Engineer: The target is a secretion protein from Mangrovibacter: MRFSHLSSAIVMACGLALTGCQTSTQAMPEQAANPQVMEQVSQLASLVAGAQYLRTHCGQTAVPDNNTLYSRATSLARQRNWNTHAAEFRQLPTLTTLRYHQLVEDTEPDASKCTRLSGVLSRFVSP

The starting minibinder is: QRQQRVRRLLRRLQRRGRRSPFMRILIAIIRLALGIADEDDDDEEAEEIEEELIALAQDIFAN

Where do they meet?

Analyst: The binder's second and third helices lie against a mostly helical site, where the target's hydrophobic L47, L103, L117 and V120 sit among its arginines R80, R99, R116 and R123. All structures and binding effects here are computed, with none measured experimentally.

Engineer: Suppose the binder takes I25H/A33G. Would that be an upgrade?

Analyst: No, a predicted downgrade against the start, our reference. In helix 2, I25 packs against target S46, R99 and L103. Histidine keeps those contacts and adds hydrogen bonds to target S46 and Q102, while position 33 only grazes target R80 either way. Burying a polar ring may cost something, or glycine may weaken the helix.

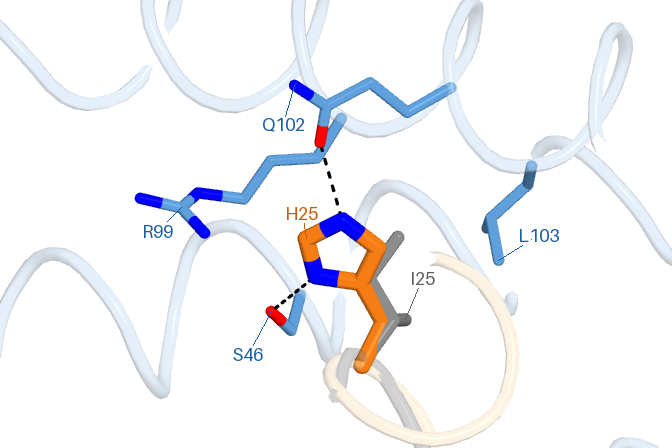
I25H beside target S46, R99, Q102 and L103, with the old side chain gray, the new one orange and target residues blue. Here and below, any dashes link polar atoms that lie close in one sampled model; the text follows the consensus of the predictions, so the two can differ.

Engineer: Tighter or looser predicted binding after F22R/E52Y?

Analyst: Far looser. F22 in helix 2 nestles among target L103, K113, R116, L117 and loop residues D106 and E108, while E52 in helix 3 touches target G119. The variant has no reliable placement. Arginine plausibly suits that partly greasy, partly positive pocket poorly, though tyrosine may contribute.

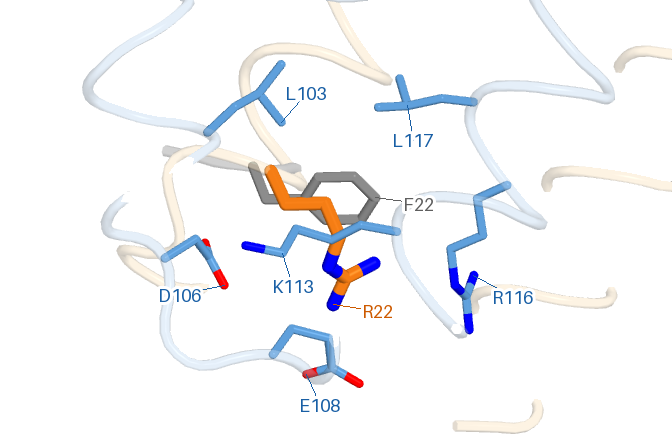
F22R with target L103, D106, E108, K113, R116 and L117.

Engineer: How should A28L/L32A rank?

Analyst: Below the reference, by prediction. In helix 2, A28 skims target Q43 and S46, while L32 sits against target Q43, L44, L47, L76 and W82. The new arrangement is uncertain, but alanine could leave a cavity, or the added leucine could crowd its neighbors.

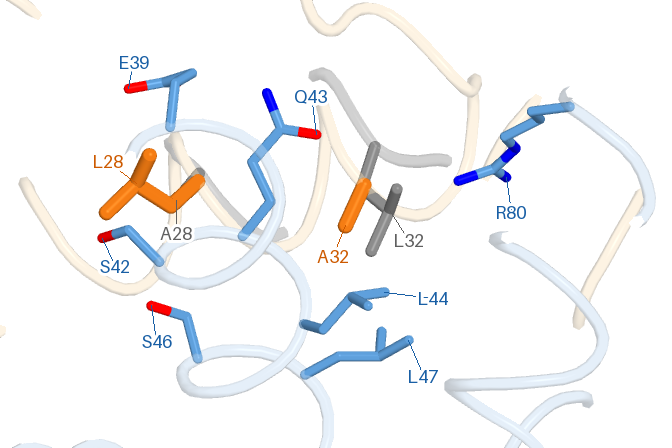
A28L/L32A with target S42, Q43, L44, S46 and L47.

Engineer: Would D59E be an upgrade?

Analyst: No, more of a wash in the predictions. D59 in helix 3 hardly reaches target R116, and glutamate finds no lasting partner, so little changes.

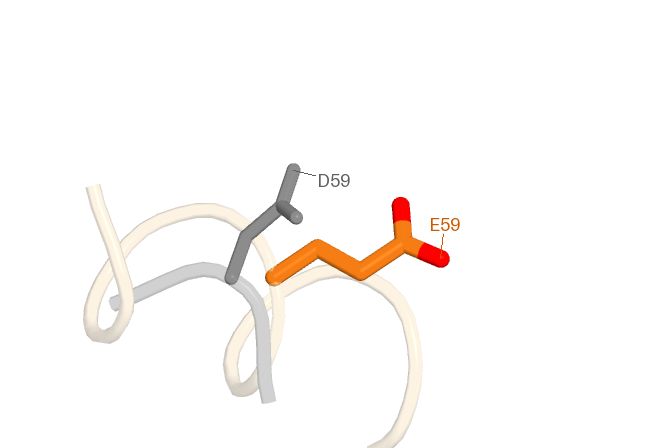
D59E, with the old binder overlaid on the new pose and no target residue near enough to draw.

Engineer: Tighter or looser with L26R/E48D?

Analyst: Looser, as modeled. L26 in helix 2 lies against target R116 and V120; arginine loses the valine and brings like charges together. In helix 3, the shorter D48 drops E48's salt bridge to target R123. Either change could hurt.

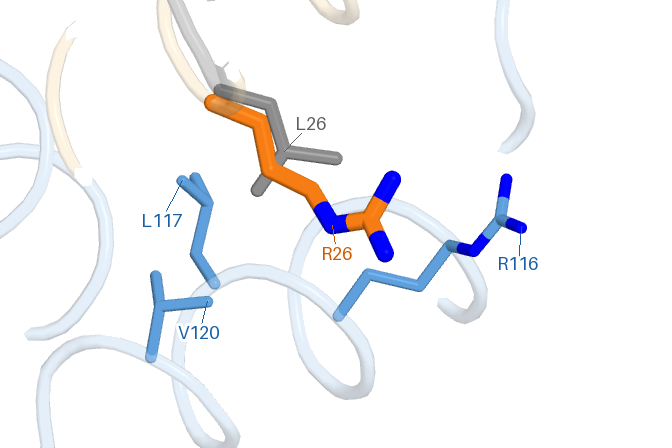
L26R with target R116, L117 and V120.

Engineer: Where does M23K/L32D rank?

Analyst: Far below the reference in predicted binding, with no dependable pose. M23 in helix 2 only brushes target R116, so suspicion falls on putting a charge where L32 meets target L47 and W82. This round doesn't separate the swaps, however.

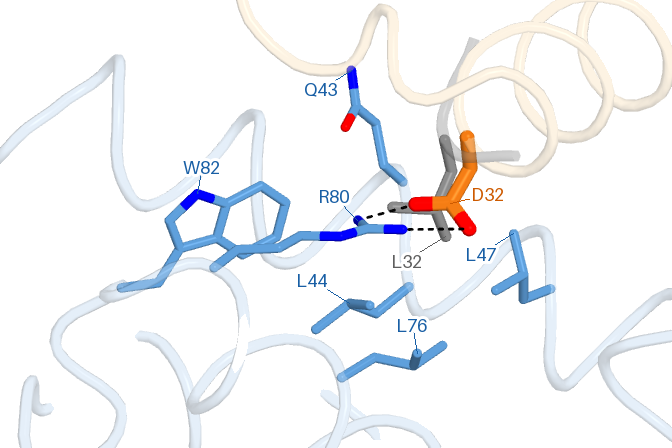
L32D with target Q43, L44, L47, L76, R80 and W82.

Engineer: Suppose someone swaps in I29L. An upgrade?

Analyst: No, a computed downgrade. Both side chains reach from helix 2 to target S46, L47, V120 and L121, but binder L26 loses its contact with target V120. Shape seems to matter here, since moving the branch point may disturb neighboring packing.

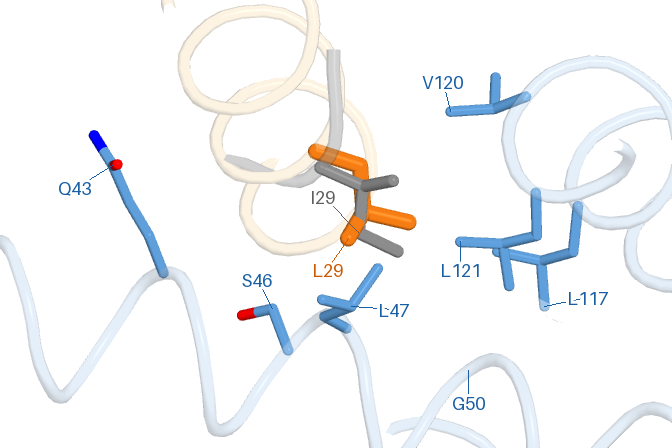
I29L with target S46, L47, V120 and L121.

Engineer: Is I25Y expected to bind tighter or looser?

Analyst: Looser. Isoleucine fits against target S46, R99 and L103, whereas the tyrosine variant cannot be placed with confidence. Its ring may be too bulky for that space.

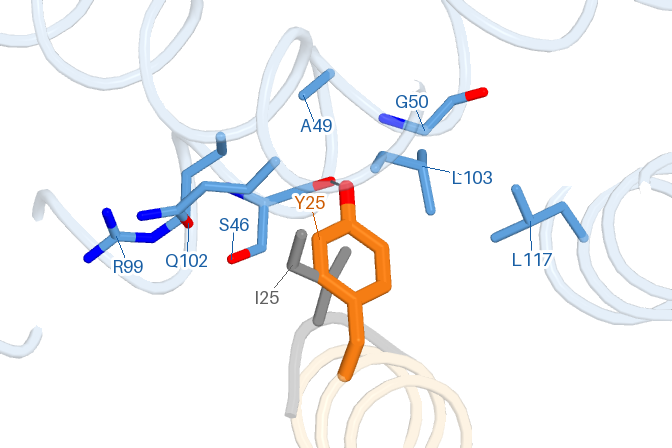
I25Y with target S46, R99, Q102 and L103.

Engineer: How does E45Y compare?

Analyst: It is predicted level with the reference. E45 in helix 3 leans on target R123, and tyrosine makes no stable contact, so that touch seems dispensable in this design.

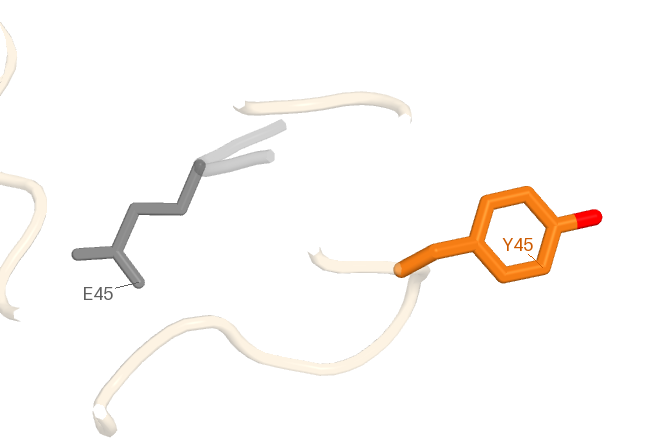
E45Y, with the old binder overlaid on the new pose and no target residue in drawing range.

Engineer: Would I36D improve things?

Analyst: No, the modeled result is a wash. I36 in helix 2 touches target L76, and aspartate gives that up. The position may be peripheral enough for a charge to face water.

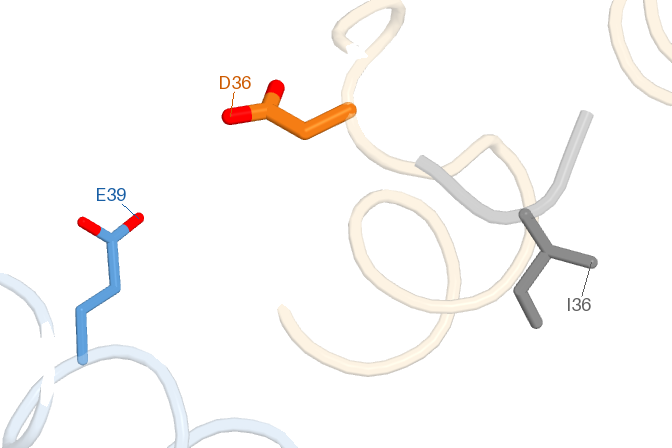
I36D with target E39, the old binder overlaid on the new pose.

Engineer: Tighter or looser after A28E/E52H?

Analyst: Much tighter by prediction, making this the new reference. Where alanine scarcely reached, E28 hydrogen-bonds to target S42 and S46 and forms a salt bridge with target R99. H52 retains contact with target G119, hydrogen-bonds to its backbone and adds packing against target V120. Binder D42 also pairs with target R123, although binder L32 loses target L76 and a backbone hydrogen bond to target R80. Both swaps look useful, but neither is isolated.

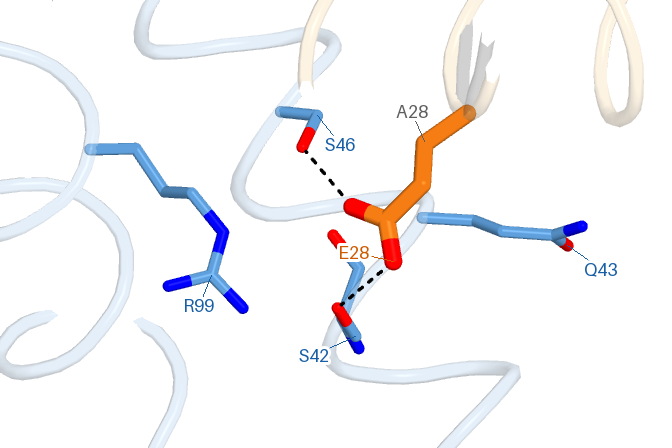
A28E with target S42, Q43, S46 and R99.

Engineer: With those carried forward, where does I25D/E45D rank?

Analyst: Below the new reference, as computed. D25 bonds to target S46 and R99 but abandons target L103, and binder E28 loses its hydrogen bonds to both serines, perhaps because the acids compete. D45 also gives up the packing and salt bridge that E45 now makes with target R123.

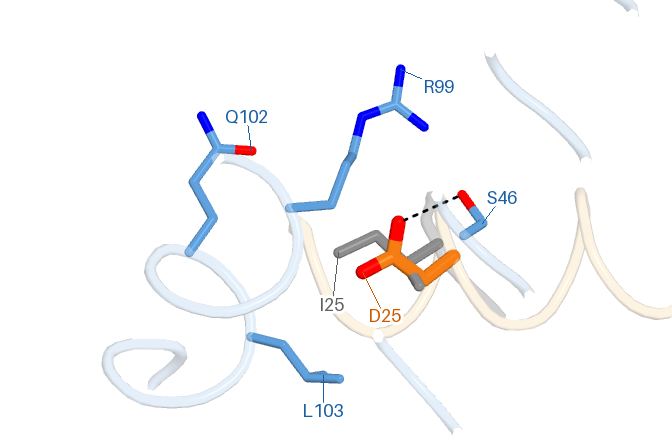
I25D with target S46, R99, Q102 and L103.

Engineer: Suppose D42E goes in. Is that an upgrade?

Analyst: No, a predicted downgrade. This binder loop residue loses its salt bridge to target R123, and binder H52 slips off target V120. The charge is unchanged, so length probably matters.

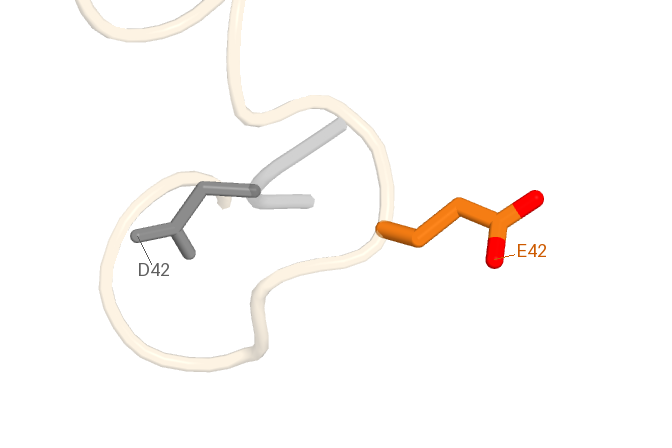
D42E, with the old binder overlaid on the new pose and no target residue close enough to show.

Engineer: Tighter or looser with I25R?

Analyst: Looser is the prediction. Arginine keeps isoleucine's packing partners and hydrogen-bonds to target S46 and Q102, but sits near the positive target R99, while binder P21 loses target Q102. As with histidine and aspartate, extra polar bonds seem a poor substitute for a compact hydrophobic fit.

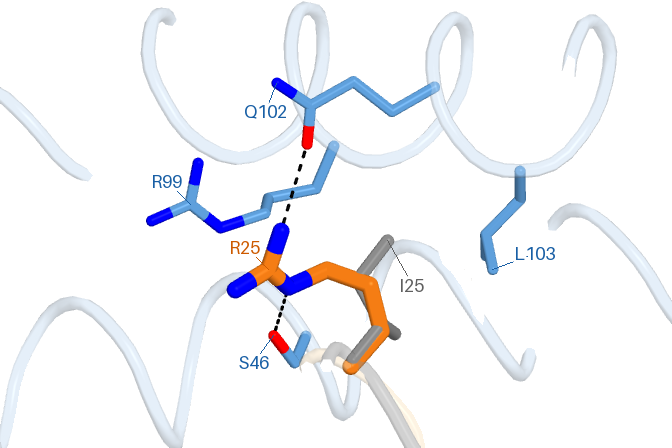
I25R with target S46, R99, Q102 and L103.

Engineer: How should E45M rank?

Analyst: Above the reference in predicted binding, so it is carried forward. Methionine keeps the packing against target R123 without the salt bridge. Its flexible chain may suit arginine's hydrocarbon stem, which tyrosine and aspartate fail to hold, while binder D42 and E48 still satisfy the charge. The contacts alone don't establish why.

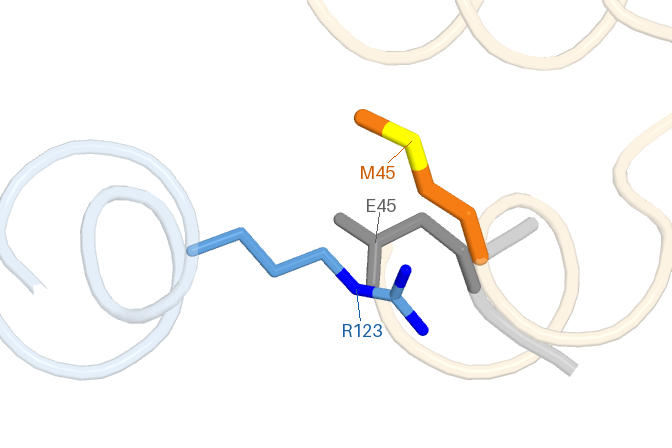
E45M with target R123.

Engineer: Would swapping the binder's own E39, as E39R, be an upgrade?

Analyst: No, a wash by prediction. This helix 2 position stays against target R80 but loses their salt bridge. Binder S20 also loses a hydrogen bond to target D106. New packing of binder L32 and D59 against target L44 and R116, respectively, may compensate.

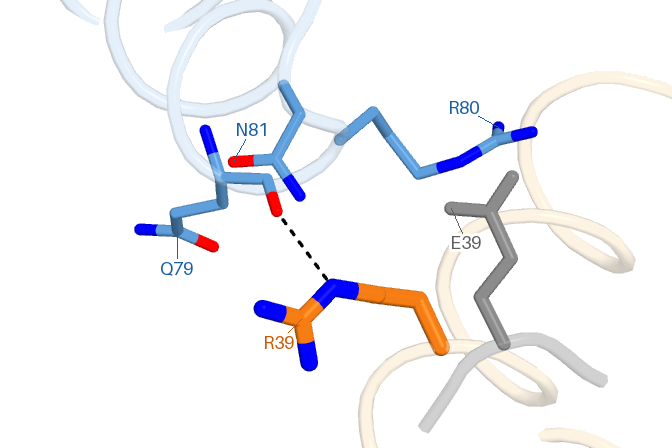
Binder E39R with target Q79, R80 and N81.

Engineer: Tighter or looser after E48W/D59W?

Analyst: Looser, as modeled. W48 rests against target V120 and R123, and W59 against target E108 and R116. But both acids form salt bridges in this reference, to target R123 and R116 respectively, and the added bulk apparently fails to repay their loss.

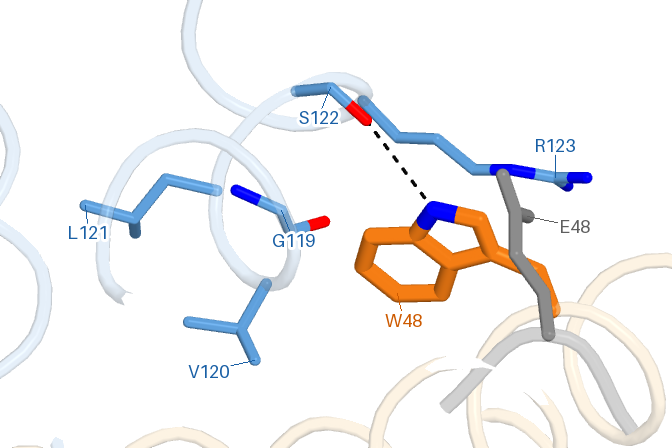
E48W with target G119, V120 and R123.

Engineer: Where does D40Q rank?

Analyst: Level with the reference, by prediction. D40 in helix 2 pairs with target R80, while glutamine merely grazes target Q79. That bridge may matter little because binder E39 engages the same arginine.

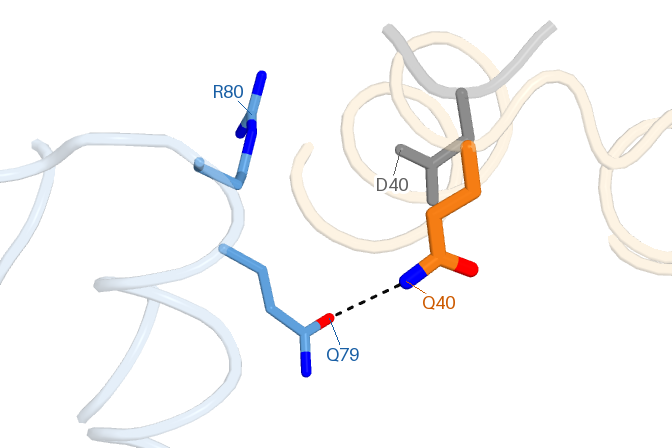
D40Q with target Q79 and R80.

Engineer: Which design comes out best overall?

Analyst: The one carrying A28E/E45M/E52H, predicted to bind far better than the start, with a confidently modeled interface: QRQQRVRRLLRRLQRRGRRSPFMRILIEIIRLALGIADEDDDDEMAEEIEEHLIALAQDIFAN

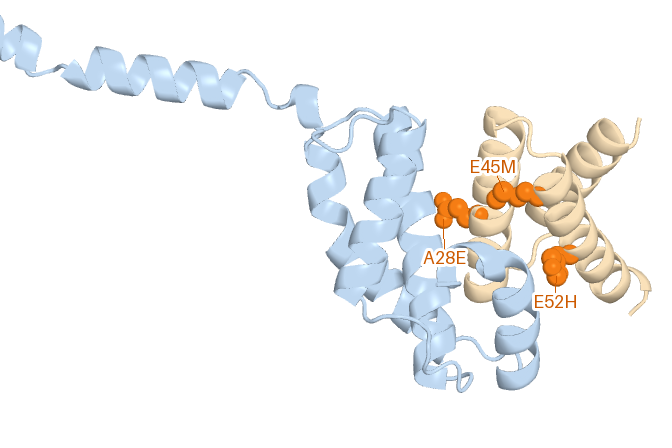
The final complex, with the target pale blue, the binder pale orange and the A28E/E45M/E52H side chains as orange spheres.

Engineer: What does this target want from a binder?

Analyst: The predictions favor a hydrophobic face on binder helix 2, built from aromatic F22, isoleucines at 25 and 29, and leucines at 26 and 32. Single swaps support the isoleucines; the evidence for the others comes from paired swaps. Beside that face, they favor glutamate at 28, reaching target S42 and S46, together with histidine at 52 against target G119 and V120. Around target R123, they favor a short acid at binder 42, methionine at 45 and probably glutamate at 48.

Binder positions 36, 39, 40 and 59 each tolerate the single swap tried. The predictions argue against putting charges into the hydrophobic face, reshaping its side chains, or trading both salt bridges at 48 and 59 for bulky rings.